The target was a DUF4258 domain-containing protein from Streptomycetaceae, and the sequence used may represent a single domain of it. Its binding site combined a face of β-strands with the neighboring loops.

Target sequence: MSEVPLEEAEPARKAFGDLTEGERDAVREALAVIARDPTAGREIPGWRPPSVEYTYTTPLARDSAEAITVVYTHTPGMGVTVVYYFRDPQVVD

Starting nanobody (VHH): QLQLVESGGGLVQAGGSMRLSCAASRNTIHAIRGWHRQAPGKQRELVAKILVGIPSYADSVKGRFTISRDNTKNTVYLQMNSLKVEDTAVYYCAAIDLRTLPEYWGQGTQVTVSS

Every structure and every effect on binding described here was predicted by computation, not measured. Numbering runs sequentially along each chain and follows no antibody scheme.

At the start, the binder's CDR3 lay against target Arg42, Ile44, Pro45 and Phe86. CDR2 covered target Val71, Val83 and Tyr84, and binder Lys49 formed a salt bridge with target Glu53. Several binder side chains surrounded target Trp47. A script chose the changes, always in the binder, and each variant was built on and compared with the template, meaning the best design so far.

## Variant 1

Lysine went in place of Val52, a CDR2 residue that rested against target Tyr84. The ranking was essentially unchanged, and the template stayed. Lys52 kept the contact and added a hydrogen bond to that tyrosine, which binder His30 now also touched. The cost of drawing lysine out of water may have offset these additions.

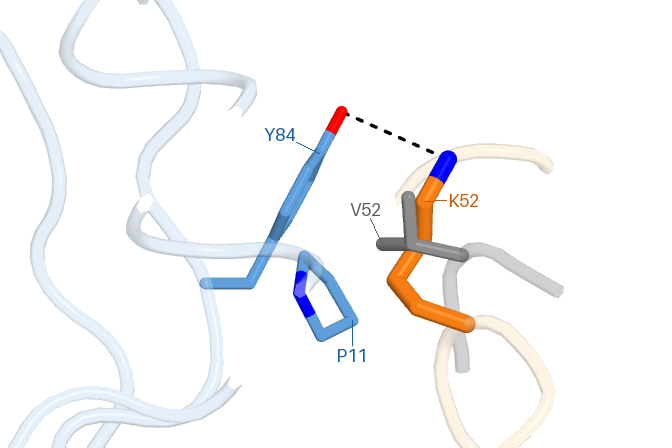
Lysine (orange) in place of Val52 (gray), with target Pro11 and Tyr84 in blue. The close-ups each come from a single predicted structure, whose polar contacts are dashed; the description keeps to bonds found in a majority of the models.

## Variant 2

This variant had tyrosine in place of His30 (CDR1) and lysine in place of Ala94 (CDR3), which had touched target Phe86 and Trp47, respectively. It ranked level with the template and was not kept. Both contacts survived, and Lys94 hydrogen-bonded to the backbone of target Gly46, with no evident net benefit.

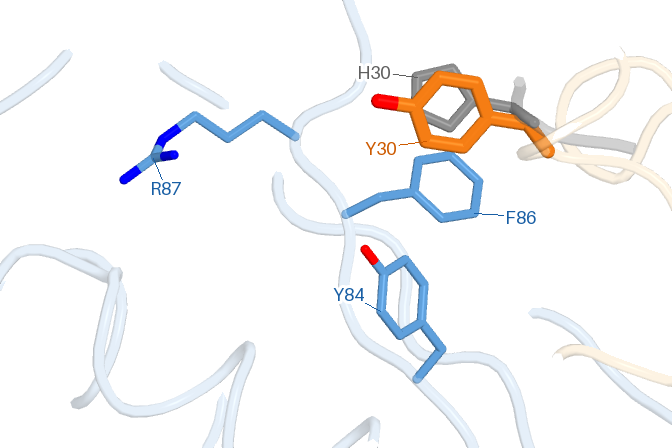
Tyrosine in place of His30, with target Tyr84, Phe86 and Arg87.

## Variant 3

Leucine was tried in place of Thr100, a CDR3 residue that only grazed target Arg42. The calculation had no preference, so threonine stayed. Leu100 was equally peripheral, probably leaving its hydrophobic surface little to bury against.

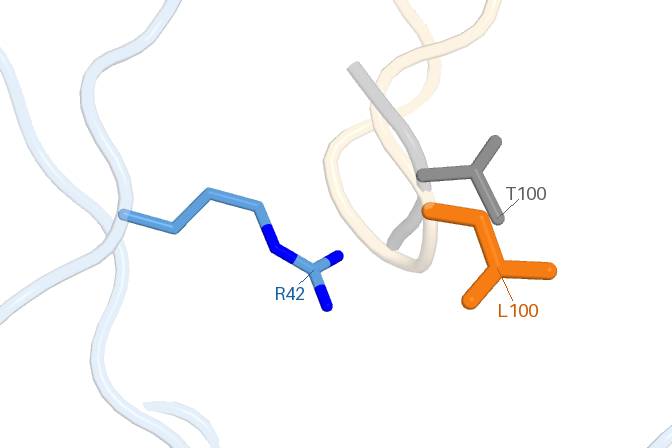
Leucine in place of Thr100, with target Arg42.

## Variant 4

Methionine went in place of Val52, beside target Tyr84, and arginine in place of Ile96 (CDR3), which lay against target Ile44, Pro45 and Trp47. Neither gain nor loss was predicted, and the template stood. Met52 also reached target Val83, while Arg96 kept the old contacts and hydrogen-bonded to the target Pro45 backbone. The binder shifted, its Leu98 trading target Thr55 and Phe86 for Val71, so gains and losses may have balanced.

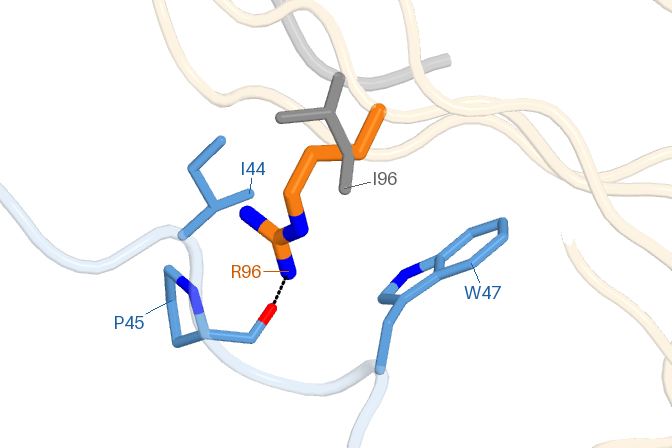
Arginine in place of Ile96, with target Ile44, Pro45 and Trp47.

## Variant 5

The change was tyrosine in place of Leu101, which sat in CDR3 against target Arg42, Ile44 and Pro45. It ranked about the same and was set aside. The ring preserved that packing and its hydroxyl bonded to target Thr55, perhaps merely replacing a bond to water.

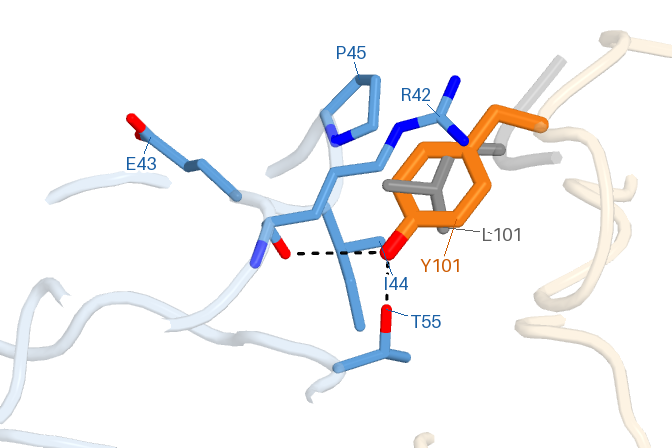
Tyrosine in place of Leu101, with target Arg42, Ile44, Pro45 and Thr55.

## Variant 6

Glutamate in place of Arg99 (CDR3) came with arginine in place of Leu101, on the target's Arg42 loop. Arg99 had formed a salt bridge with target Asp88, touched target Phe86 and Pro89, and bonded through its backbone to target Arg42. The ranking held steady, and neither change was kept. Glu99 retained the backbone bond but sat near target Asp88, and Arg101 near target Arg42, both like-charge pairings. Hydrogen bonds from Arg101 to target Thr55 and the loop backbone may have compensated.

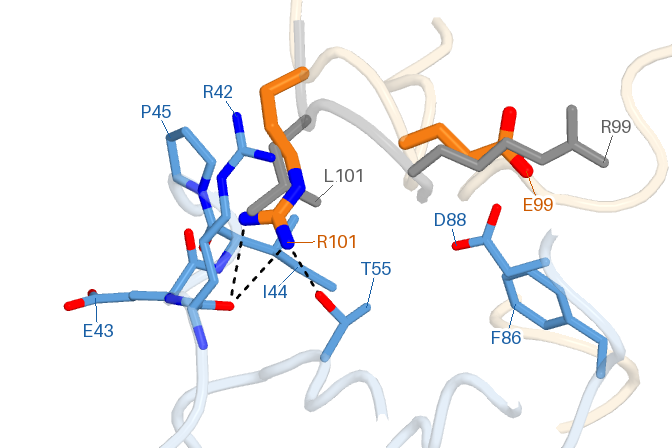
Arginine in place of Leu101 and glutamate in place of Arg99, with target Arg42, Thr55 and Asp88.

## Variant 7

Methionine went in place of Arg33 (CDR1), which skimmed target Trp47, and phenylalanine in place of Val52, next to target Tyr84. The pair was neither favored nor disfavored, leaving the template unchanged. Met33 remained marginal, while Phe52 spread across target Val71, Val83 and Tyr84. This patch appeared to accept bulk without rewarding it.

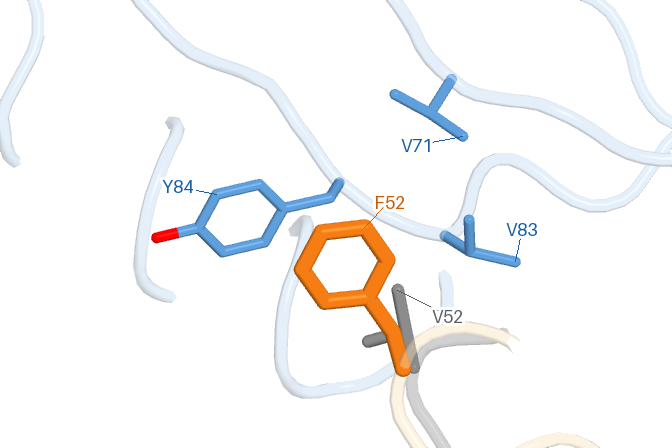
Phenylalanine in place of Val52, with target Val71, Val83 and Tyr84 and the old binder overlaid on the new pose.

## Variant 8

Aspartate was put in place of Thr100, at the edge of target Arg42. The prediction hardly moved, and threonine was retained. Despite the complementary charge, no salt bridge formed, and the contact stayed faint.

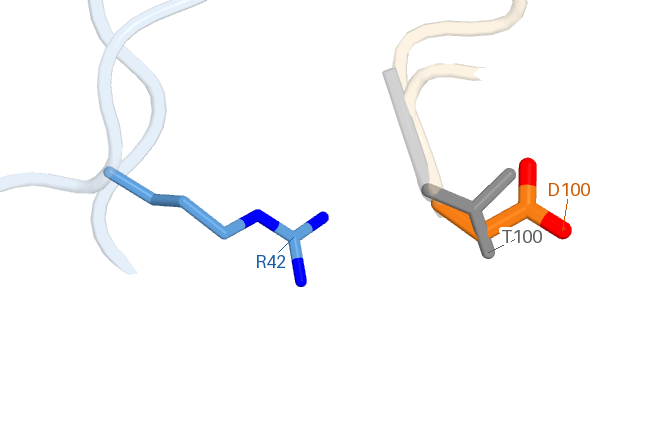
Aspartate in place of Thr100, with target Arg42.

## Variant 9

Glutamine in place of Gly34 (CDR1) accompanied valine in place of Leu51 (CDR2). The glycine had brushed target Trp47, and the leucine had leaned on target Val71. The variant ranked worse and was dropped. Its placement on the target was too uncertain to read contacts from. Crowding by glutamine and lost packing from the shorter valine were both plausible, but could not be separated.

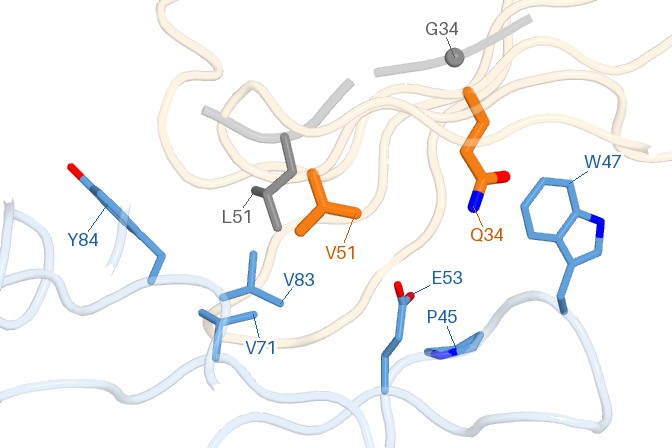
Valine in place of Leu51 and glutamine in place of Gly34, with target Trp47, Glu53 and Val71.

## Variant 10

CDR3 received glutamine in place of Leu98, which contacted target Ile44, Thr55 and Phe86, and isoleucine in place of Leu101, on the target's Arg42 loop. The result was a near tie, so the template stayed. In a shifted pose, Gln98 met target Thr55 and Thr69, and Ile101 almost lost contact. New backbone hydrogen bonds involving binder Leu46 and Lys49 may have made up the difference.

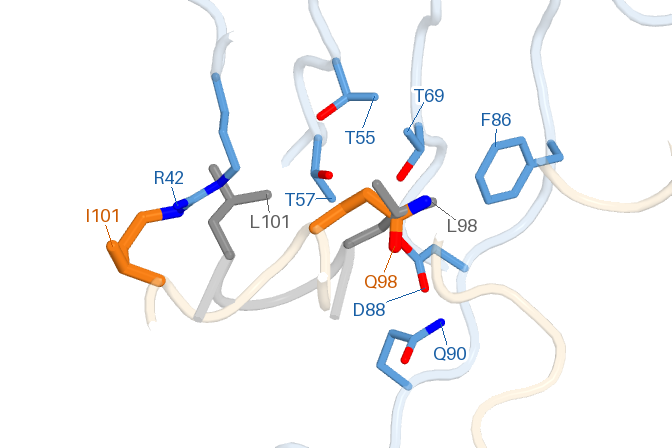
Glutamine in place of Leu98 and isoleucine in place of Leu101, with target Arg42, Thr55 and Thr69 and the old binder overlaid on the new pose.

## Variant 11

Serine went in place of Glu103, a CDR3 residue resting on target Pro45. The two designs ranked alike, and glutamate stayed. Ser103 made no lasting contact, suggesting that the original one contributed little.

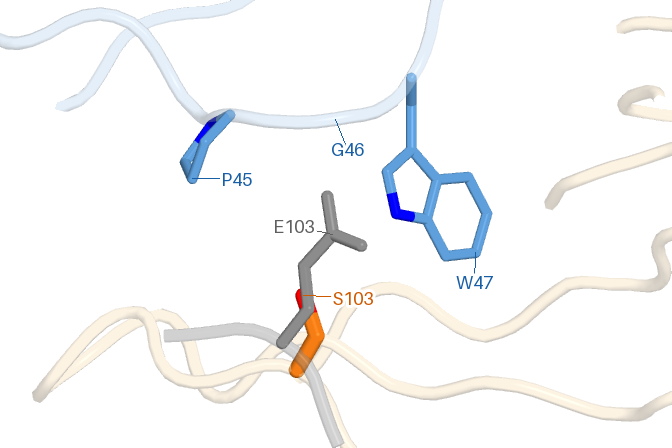
Serine in place of Glu103, with target Pro45, Gly46 and Trp47.

## Variant 12

This variant carried tryptophan in place of Ile32 (CDR1), which touched target Ile44 and Trp47, and isoleucine in place of Arg99, the partner of target Asp88. The calculation was indifferent, and neither was adopted. The binder moved, with Trp32 touching only target Ile44. Ile99 kept the backbone bond and lay against target Phe86, Asp88 and Pro89, so the salt bridge seemed dispensable.

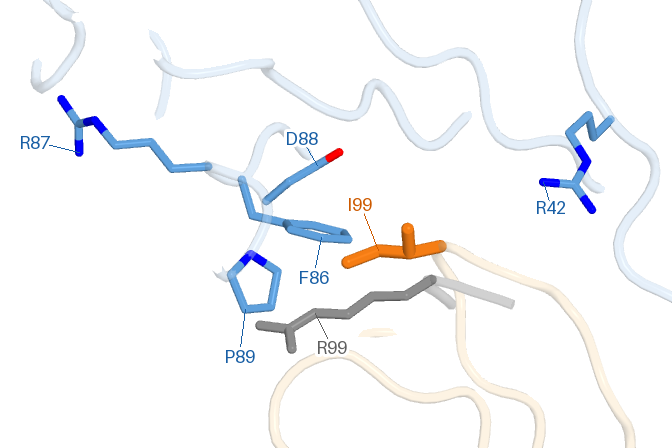
Isoleucine in place of Arg99, with target Arg42, Phe86, Asp88 and Pro89.

## Variant 13

Isoleucine was tried alone in place of Leu101, against target Arg42, Ile44 and Pro45. No appreciable difference was predicted, and the template stood. Ile101 covered the same residues, consistent with its similar size and hydrophobicity.

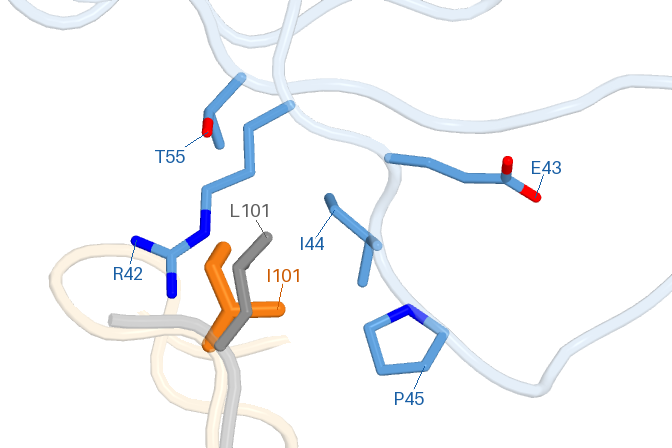
Isoleucine in place of Leu101, with target Arg42, Ile44 and Pro45.

## Variant 14

Phenylalanine went in place of Ala94, beside target Trp47, and serine in place of Arg99, which engaged target Arg42, Phe86, Asp88 and Pro89. The variant ranked better and became the template. Ser99 kept the backbone bond to target Arg42 and hydrogen-bonded to target Asp88, while Phe94 had no persistent target contact. A short polar side chain may have cost less to immobilize, or phenylalanine may have supported CDR3 internally. Neither change was tested alone.

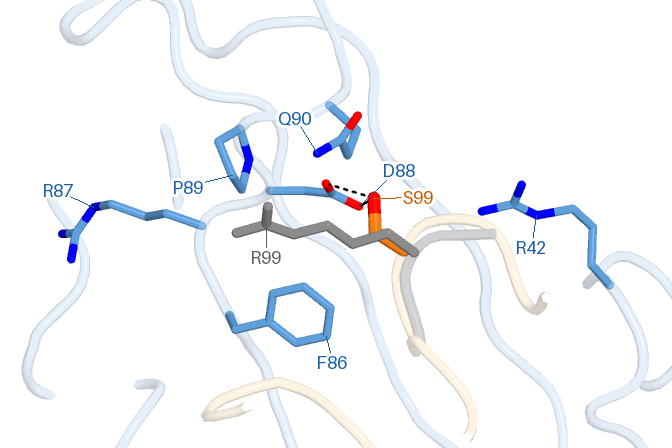
Serine in place of Arg99, with target Arg42, Phe86, Asp88 and Gln90.

## Variant 15

Glutamine in place of Leu98, then against target Ile44 and Phe86, was paired with arginine in place of Thr100, which grazed target Arg42. The calculation disfavored the pair, and it was discarded. The pose shifted, leaving Gln98 with glancing contacts and Arg100 with no stable ones, and binder Ser99 lost its bond to target Asp88. Since glutamine had been tolerated in variant 10, its effect may have depended on the surrounding residues, or arginine may have been responsible.

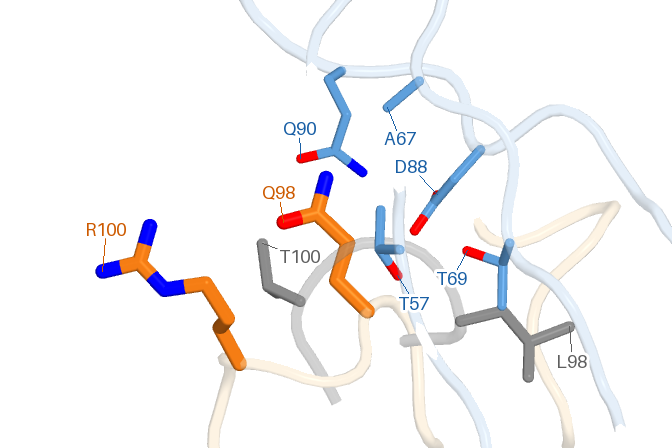
Glutamine in place of Leu98 and arginine in place of Thr100, with target Thr57, Thr69 and Asp88 and the old binder overlaid on the new pose.

## Variant 16

Aspartate went in place of Ser99, which hydrogen-bonded to target Asp88 and, through its backbone, target Arg42. This brought a predicted loss, so serine stayed. Asp99 touched target Phe86 but made neither bond, and binder Ile96 left target Pro45. Repulsion from target Asp88 was a likely cause. The glutamate in variant 6 may have escaped this penalty through greater flexibility or help from binder Arg101.

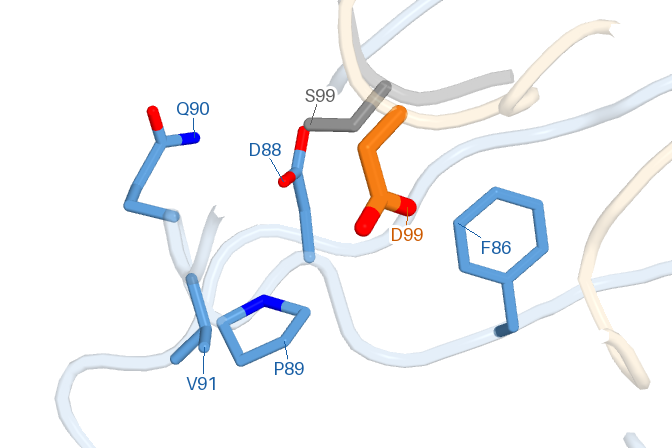
Aspartate in place of Ser99, with target Phe86, Asp88 and Gln90.

## Variant 17

CDR2 received threonine in place of Pro55, which had no regular target contact, and aspartate in place of Ser56, which just reached target Arg48. The calculation favored the variant, and both changes entered the template. Asp56 formed a salt bridge with target Arg48, which binder Leu46 now also touched, while binder Thr55 stayed out of steady contact. Binder Leu98 gained target Val71, and binder Ser99 lost its backbone bond. Charge pairing was the likeliest explanation, although removing proline could also have mattered.

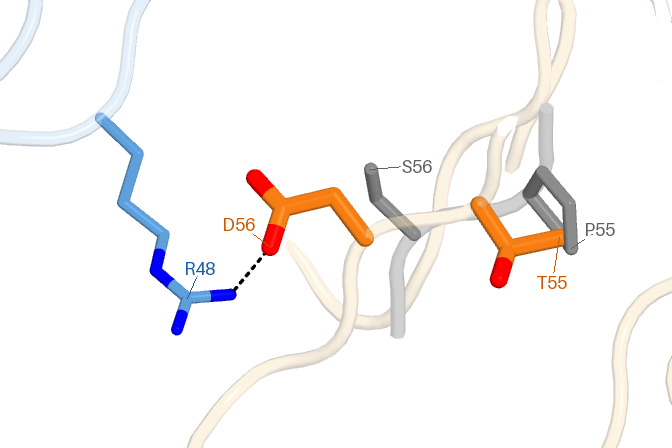
Aspartate in place of Ser56 and threonine in place of Pro55, with target Arg48.

## Variant 18

Glycine went in place of Ser99, which bonded to target Asp88 and touched target Gln90, and isoleucine in place of Leu101, against target Arg42 and Ile44. The predicted loss was large, and the template was retained. Both new residues merely brushed target Arg42, and binder Leu46 separated from target Arg48. Isoleucine alone had been neutral on an earlier template, which pointed tentatively to glycine's missing hydroxyl and looser backbone.

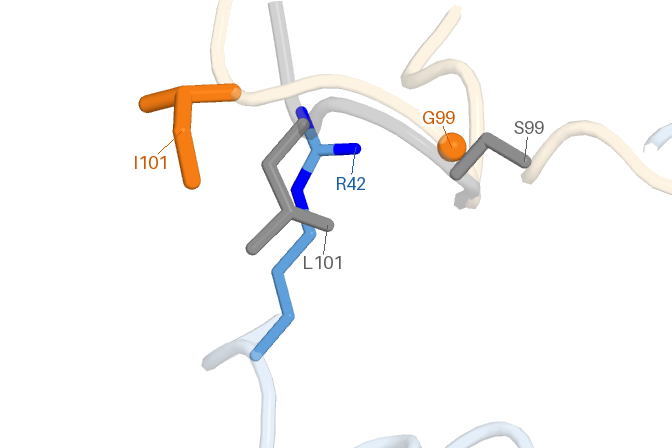
Isoleucine in place of Leu101 and glycine in place of Ser99, with target Arg42 and the old binder overlaid on the new pose.

## Variant 19

Arginine was put in place of Pro102, a CDR3 residue without a consistent target contact. It gave a predicted gain and was kept. Arg102 only skimmed target Asp93, too little for contacts to explain the result. Longer-range charge attraction or a change in loop shape might have contributed.

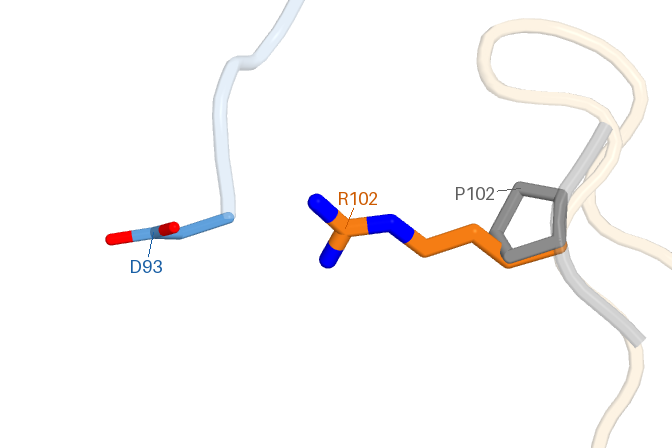
Arginine in place of Pro102, with target Asp93.

## Final design

Variant 19 was the best overall and ranked far better than the start, with a confidently predicted interface. The binder had acquired Thr55, Asp56, Phe94, Ser99 and Arg102.

Final sequence: QLQLVESGGGLVQAGGSMRLSCAASRNTIHAIRGWHRQAPGKQRELVAKILVGITDYADSVKGRFTISRDNTKNTVYLQMNSLKVEDTAVYYCFAIDLSTLREYWGQGTQVTVSS

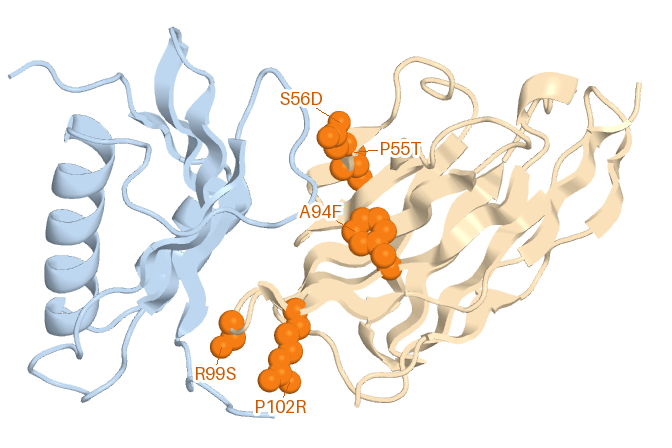
The final complex, with the target in pale blue, the binder in pale orange and side chains that differ from the start as orange spheres.

## What the predictions favored

The favored interface had a hydrophobic center, with binder Ile96, Leu98 and Leu101 covering target Ile44, Pro45, Val71 and Phe86. Alongside it, binder His30, Val52 and Ile54 covered the patch around target Val83 and Tyr84. Complementary polar groups completed the site: binder Lys49 with target Glu53, an acidic residue at binder position 56 with target Arg48, and a small, neutral hydrogen-bond donor at binder position 99 with target Asp88. The last two arrived with binder Thr55 and Phe94, respectively, so only the gain from binder Arg102 belonged to a single change.

Binder position 52 tolerated varied side chains, as did positions 100 and 101 on the starting design, but extra bulk or hydrogen bonds there brought no predicted gain. The predictions argued against aspartate at binder position 99 and against the binder pairs Gln34 with Val51, Gln98 with Arg100 and, most strongly, Gly99 with Ile101.